Fitting a minibinder to the helices and strands of an SRPBCC family protein

Leucines, valines and phenylalanines make up much of this site, but arginines, lysines and serines lie among them. A binder therefore has to cover an oily surface spread over helices and strands while accommodating the charges and hydrogen-bonding groups nearby. The target is an SRPBCC family protein from Roseobacteraceae, possibly one domain of it, and the binder is a 92-residue minibinder. All structures and binding effects described here are computed, and none is measured.

Target sequence: MELIAREDVEAPIERVFADMSNFDAIQRRALRRGALVERKDSLTEPGKGMTWEATVTFRGKERGLTIAMTEYAPPERMSFHSISGGLEADTTFELVALSKTSTRITMTTVLVPKTLSARLLVQSLKLGKTQLDKKFRKRMAGLATELENRLKNTA

Starting binder: DDDDDDDDDDDKKKLSKKIMKIIEKVVKEELKEAKEGGDDEVVLEEIKKEAKEFKKAAKEALKDHKNYIEVIFALLEKFGFGPIFVFLFFFF

Folding the sequences together gives this model.
Amino acid sequence: MELIAREDVEAPIERVFADMSNFDAIQRRALRRGALVERKDSLTEPGKGMTWEATVTFRGKERGLTIAMTEYAPPERMSFHSISGGLEADTTFELVALSKTSTRITMTTVLVPKTLSARLLVQSLKLGKTQLDKKFRKRMAGLATELENRLKNTA
Amino acid sequence: DDDDDDDDDDDKKKLSKKIMKIIEKVVKEELKEAKEGGDDEVVLEEIKKEAKEFKKAAKEALKDHKNYIEVIFALLEKFGFGPIFVFLFFFF
Repeated sequence: MELIAREDVEAPIERVFADMSNFDAIQRRALRRGALVERKDSLTEPGKGMTWEATVTFRGKERGLTIAMTEYAPPERMSFHSISGGLEADTTFELVALSKTSTRITMTTVLVPKTLSARLLVQSLKLGKTQLDKKFRKRMAGLATELENRLKNTA
Repeated sequence: DDDDDDDDDDDKKKLSKKIMKIIEKVVKEELKEAKEGGDDEVVLEEIKKEAKEFKKAAKEALKDHKNYIEVIFALLEKFGFGPIFVFLFFFF
């Protein structure tokens, strides 16, 4: 099952990619929102193999999430693989310069069930695919707005 | 009126029927693939056991909750899949 969202932001592609790959800042924002995030690799530069373990609360219970970077191609592309129990996900961010000052961001997520229960859940999610698409697009719009606001302070 | 809960029960019955049909379809496909792949009886029984566990959890969620979103979130929590959705949709 695939989720896709696209937003145009008024900033140069290099600045957009740098903000989206500022993982220390992202980790700090996640912590303020109640997610405990730990870097698990020992890489000294961003790239394939960067790995995080996150602890998040969902409906009053703490659960684990593993995230690994699977592709890093600045300033145009980065991809991640996520694992939570028997459900996995592949997420890709693609950036295209529309002009010197405007960038298109495409976020694509593919759900990858690894157990029967995860397959059953993903098939059940399809009953409300329109609602999920709307939430996914709304999430991306919020991310784009936050990114533009952060970049305004450095123009 | 005595039938107000019956209208809500009709929506729950429609959702329940759709979810149970999905379970039947996916389990049938999984068993077919396992048989065609030459998997032994132990693998077939594990598929049936996991299907029974999911069906039980789905019935409990449908009994406890009134709408699709709440049923799905109960299942996400039950099976530990929620963190991917928290990351993608909610940032908690």

At the start, binder helices 1 and 2 lie against the target helix running from L116 to L127. Binder helix 3 bridges that helix and the region around target F58, while helix 4 rests mainly on the target's strands. Each round edits the reference, the best design so far, and is compared with it.

Round 1. F81A+F91A is predicted to be beneficial. Binder F81, in helix 4, lies against target G86, L87, S117, A118 and L121, whereas alanine reaches only L87. Position 91, in the binder's tail, merely grazes the target before and after. Elsewhere, binder I69 gains target Q131 and binder L75 loses target L121. The contacts do not explain the gain, though a bulky ring may be awkward where a target loop meets a helix. Both edits enter the reference.

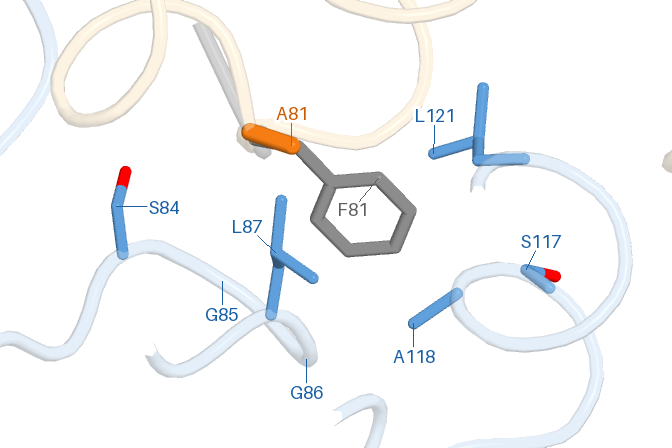
F81A near target G86, L87, S117 and L121, with the old side chain in gray, the new one in orange and target residues in blue. Throughout, dashed lines are the polar contacts of just the one model drawn; the discussion ignores those that don't recur across predictions.

Round 2. With K18R+E30Y, both in helix 1, the modelled interaction stays about the same. Arginine at 18 rests on target L127 as lysine does. Tyrosine at 30 keeps the contact with target L116 and trades a salt bridge to target R119 for packing against it. Binder E29 also loses its bridge to R119, while binder V27 gains L116. Added packing may offset the lost charge pairing. The reference is unchanged.

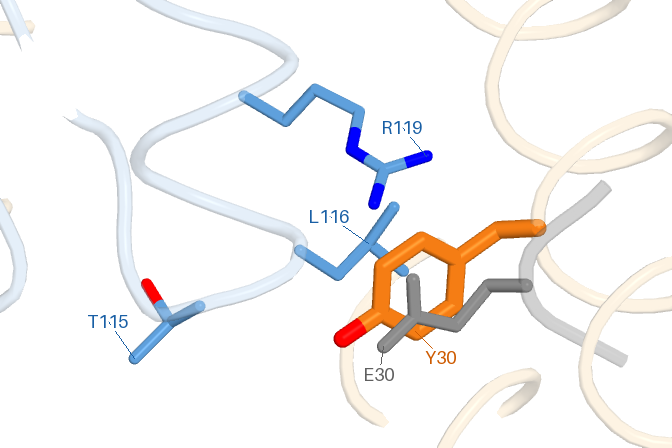
E30Y beside target T115, L116 and R119.

Round 3. G82D+F85Q, in helix 4, is predicted to be strongly deleterious. Aspartate, like the glycine it replaces, only brushes target F58. Binder F85 packs against target L125, but glutamine makes just glancing contacts around target L65 and S82 to L87. Binder L76 and P83 also lose target F58 and V56, respectively, and binder E77 loses a salt bridge to target R63. Polar groups are costly to bury without partners, which could count against either edit. Neither is kept.

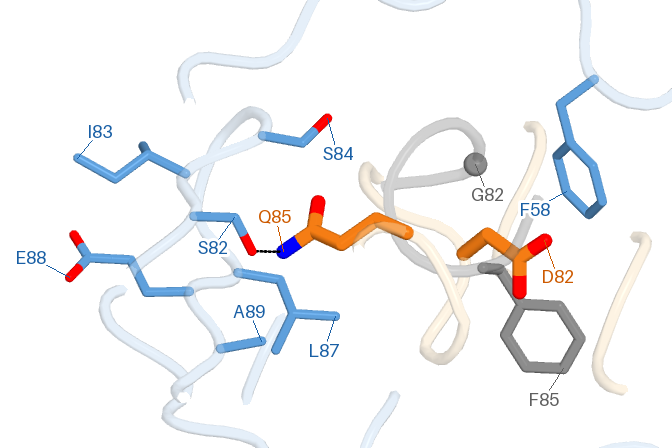
G82D and F85Q with target F58 and the stretch from S82 to A89.

Round 4. P83E+F89D makes the modelled interaction much weaker. Binder P83, early in helix 4, fits against target V56, R63, G64, L65 and S84. Glutamate forms a salt bridge with R63 and a hydrogen bond with S84, but gives up G64 and L65. Farther along the helix, F89 sits among target L3, L132, K135 and F136, and aspartate abandons them to pair with target R139. The new salt bridges apparently cannot repay the lost nonpolar packing, and the pair is discarded.

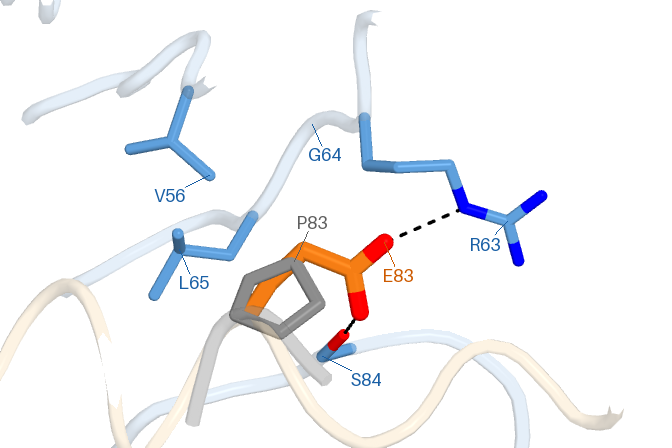
P83E among target V56, R63, G64, L65 and S84.

Round 5. The modelled interaction gets weaker with F79W+F89H. At the end of helix 3, tryptophan preserves the packing on target S117 and adds a hydrogen bond to it. Histidine at 89 leaves the L3, L132, K135 and F136 patch of the target, retaining only a backbone hydrogen bond to target R139. A smaller, more polar ring seems a poor substitute there, although the tryptophan could share the blame. The reference stands.

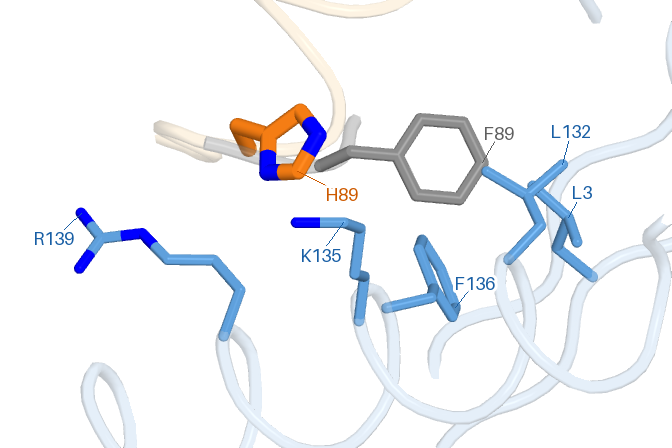
F89H with target L3, L132, K135, F136 and R139.

Round 6. E33F is predicted to be neutral. Binder E33, in helix 1, forms a salt bridge with target R119, and phenylalanine finds no lasting contact. The bridge thus appears dispensable, perhaps because water competes for it and other binder glutamates lie close by. The edit is not adopted.

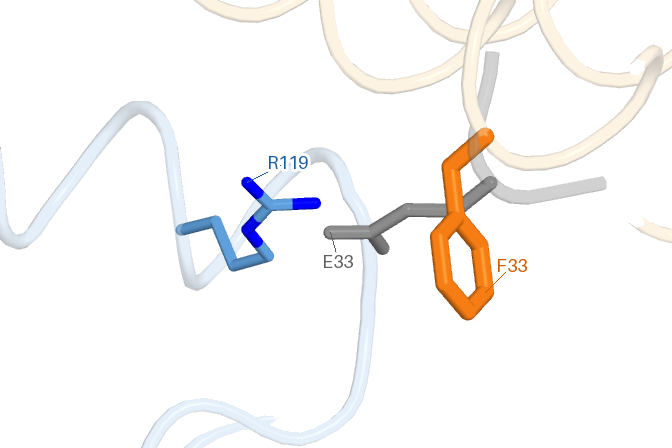
E33F and target R119.

Round 7. G82L leaves the modelled interaction essentially unchanged. Leucine turns a faint contact with target F58 into real packing, and binder I84 picks up target L65. Meanwhile, binder V26 and E29 lose target R119, and binder F73 loses target R59. Position 82 evidently has room for a nonpolar side chain, but filling it brings no net gain. Glycine stays.

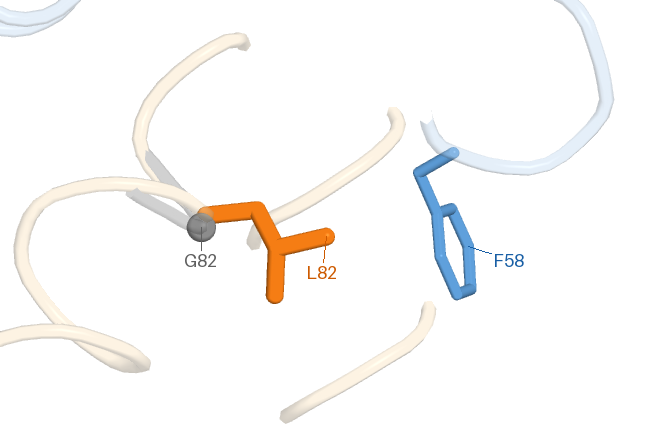
G82L next to target F58.

Round 8. For G80N, in the loop before helix 4, the predicted effect is neutral. The binder backbone here hydrogen-bonds to target S84 and G85 with either residue. Asparagine adds packing and a hydrogen bond to target R63, while binder E77 loses its backbone hydrogen bond to that arginine. This looks like an even exchange of partners, and the reference keeps its glycine.

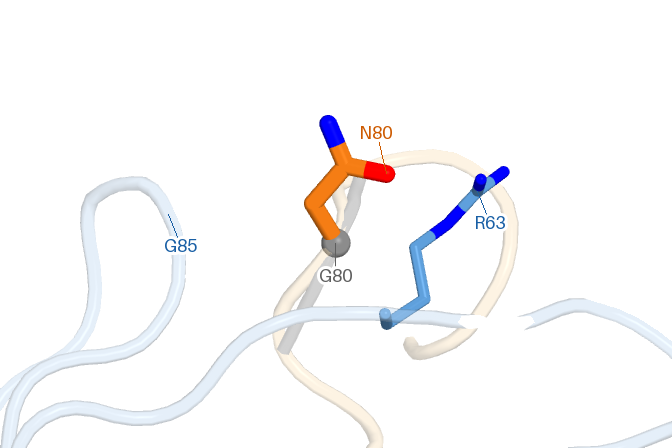
G80N near target R63 and G85.

Round 9. A large loss in modelled binding follows E50L+F89N. Binder E50, in helix 2, packs on target L116 and S117 and hydrogen-bonds to both the side chain and backbone of S117. Leucine cannot make those bonds and holds only L116, and binder F54 also slips off S117. Asparagine at 89 exchanges the patch around target F136 for contact with target R139. Either a lost polar anchor or a lost aromatic one could explain the drop. Both edits are dropped.

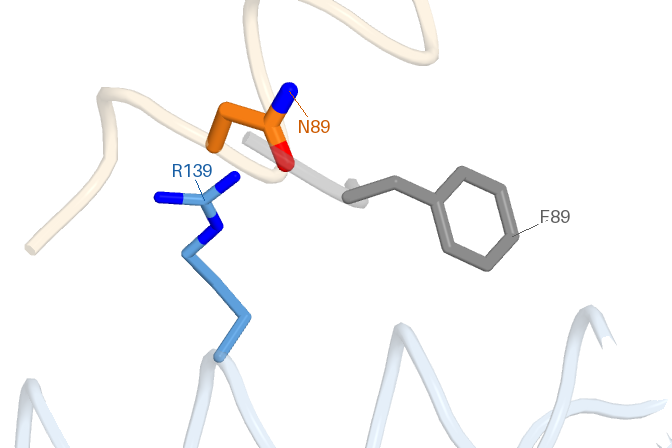
F89N and target R139, with the old binder overlaid on the new pose.

Round 10. E30A+P83V is predicted to be highly deleterious. Alanine at 30 scarcely reaches target L116 and R119. Valine at 83 only skims target R63, losing proline's fit against the strands. The binder shifts as a whole, with its Y68 leaving target L125 and its L76 leaving target F58. Since valine is also nonpolar, proline's shape and rigid backbone may be what matter, though the alanine's share is unknown. The reference is retained.

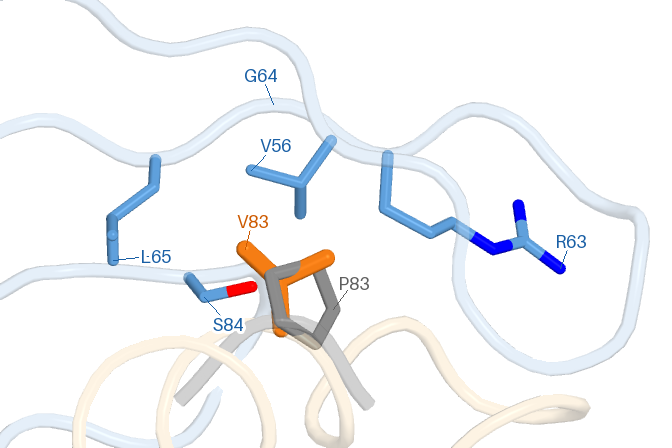
P83V with target V56, R63, G64, L65 and S84.

Round 11. Under F54M+F92Y, the modelled interaction becomes far weaker. Binder F54, in helix 2, spans target S117, L120 and L121, while methionine reaches only L120. At the binder's last position, phenylalanine packs on target V56, but tyrosine lies elsewhere, loosely near target A30, R33, R139 and E146. Binder V26 and E29 also lose target R119. A flexible chain may cover the target helix less well than a flat ring, and the displaced tail may add to the cost. Neither edit goes forward.

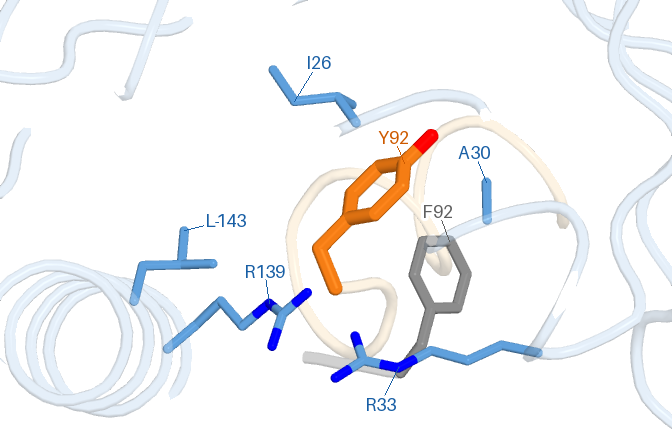
F92Y near target A30, R33 and R139, with the old binder overlaid on the new pose.

Round 12. F85S+F87W, both in helix 4, is predicted to be severely deleterious. Serine gives up the contact with target L125 and finds no steady replacement. Binder F87 rests on target L65, whereas tryptophan lies against target F136. The binder moves, losing the backbone hydrogen bond from its G80 to target S84 and salt bridges to target R63 and R119. Shrinking one side chain while enlarging another plausibly upsets the seating of the helix. The pair is set aside.

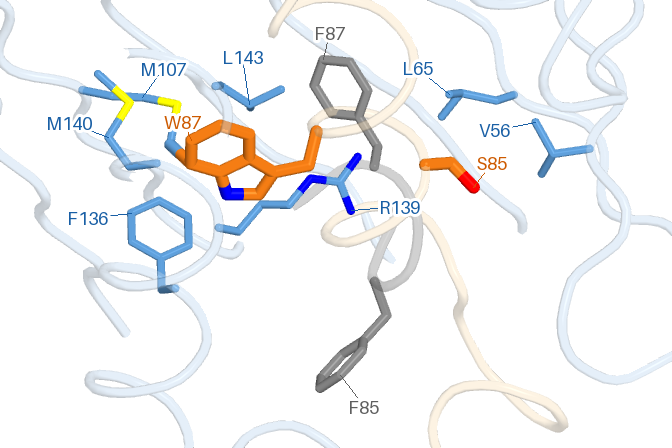
F85S and F87W with target V56, L65, F136 and M140.

Round 13. The modelled interaction gets stronger with F85Y+F90G. Tyrosine leaves target L125 and lightly touches target F58, L132 and K135. In the tail, F90 makes a backbone hydrogen bond to target R139, which glycine only grazes. Binder I69 and I84 lose target Q131 and A89, respectively, so the contacts offer no clear reason for the gain. Tyrosine does preserve the ring that glutamine and serine lack, and glycine may let the tail settle more freely. Both edits join the reference.

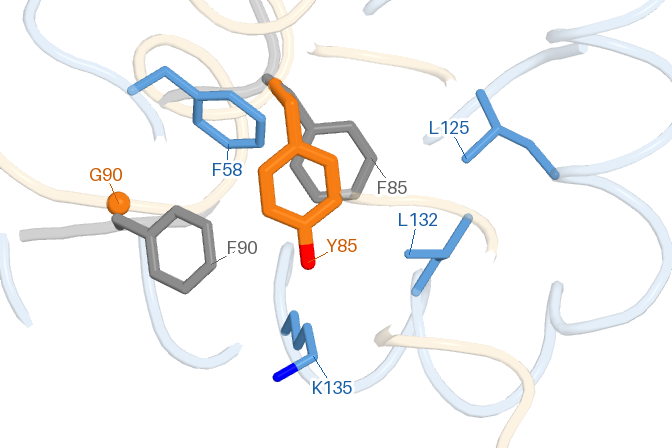
F85Y, made together with F90G, near target F58, L125, L132 and K135.

Round 14. L88I, in helix 4, is predicted to be beneficial. Leucine packs on target T109, and isoleucine keeps that contact while also reaching target F136. The two residues are equal in size and similarly nonpolar, so branching closer to the backbone probably fits better between the target's strand and helix. As a lone edit it earns the credit, and it is carried forward.

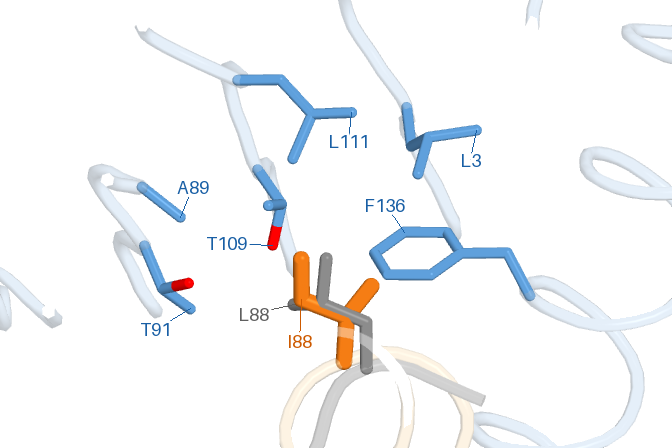
L88I among target L3, T109, L111 and F136.

Round 15. Y68F+I88T weakens the modelled interaction. In helix 3, removing the hydroxyl of Y68 ends its hydrogen bond to the backbone of target L125. The ring stays on target L125 and G128 but trades L127 for L132. Threonine at 88 still touches target T109 and F136 and adds a backbone hydrogen bond to target R139, yet it is smaller and more polar than isoleucine. The lost hydroxyl or the poorer nonpolar fit may be responsible. The reference stays as it is.

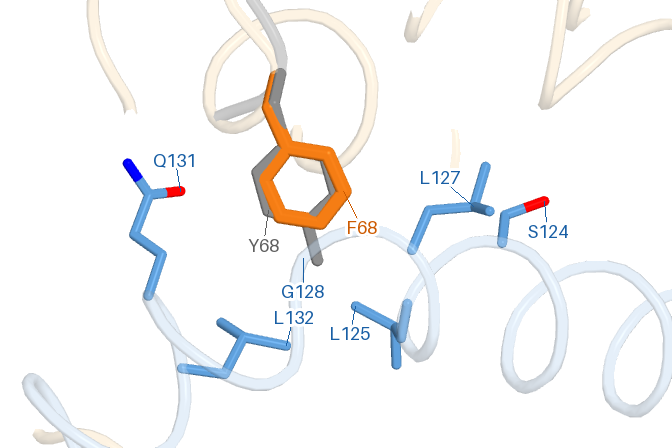
Y68F beside target L125, L127, G128 and L132.

Round 16. V26E+E45D is predicted to be neutral. Binder V26, in helix 1, packs on target R119 and L120. Glutamate pairs with R119, keeps L120 and reaches target Q123. Position 45, in helix 2, has no persistent target contact with either residue. An extra salt bridge to R119 seems to add little, and the edits are not taken up.

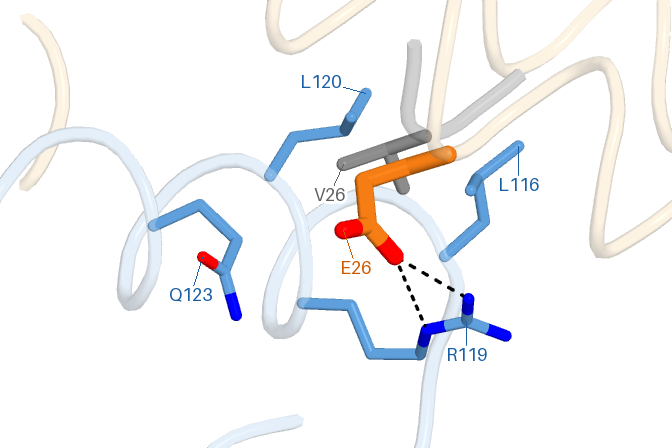
V26E with target L116, R119, L120 and Q123.

The best design is the reference from round 14, carrying F81A+F85Y+L88I+F90G+F91A. Its interface is modelled with confidence, and its predicted binding is far better than that of the start.

Final binder: DDDDDDDDDDDKKKLSKKIMKIIEKVVKEELKEAKEGGDDEVVLEEIKKEAKEFKKAAKEALKDHKNYIEVIFALLEKFGAGPIYVFIFGAF

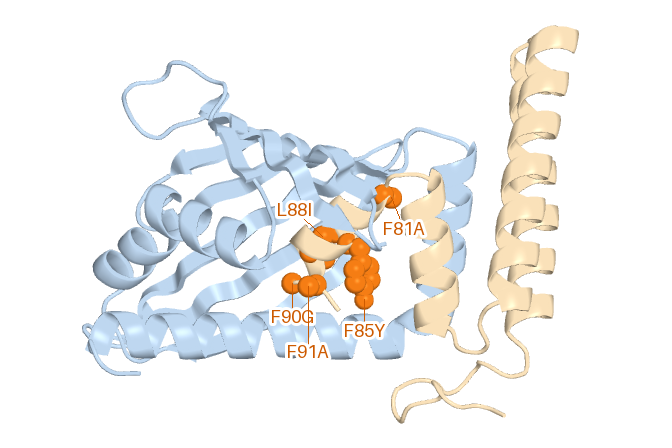
The whole final complex, with the target in pale blue, the binder in pale orange and side chains that differ from the start as orange spheres.

The predictions favor a closely fitted, largely nonpolar helix 4. Binder P83, I84, V86 and F87 cover the target's strands, isoleucine at 88 bridges target T109 and F136, and phenylalanine at 89 occupies the patch around target L3, L132 and F136. They also favor tyrosine at binder position 85 and small residues at 81, 90 and 91, although these are tested only in pairs. Along the target's L116 to L127 helix, the favored designs keep binder F54 for packing and binder E50 and Y68 for hydrogen bonds.

Designs fare worse in the models when they replace binder P83, put a polar residue at 89 or remove the ring at 85, always alongside a second edit. Those changes are best avoided, even when they offer a new salt bridge or hydrogen bond. Adding or removing a charge pair with target R119 has little predicted effect, so this target appears to reward the shape of nonpolar side chains more than extra charge or bulk.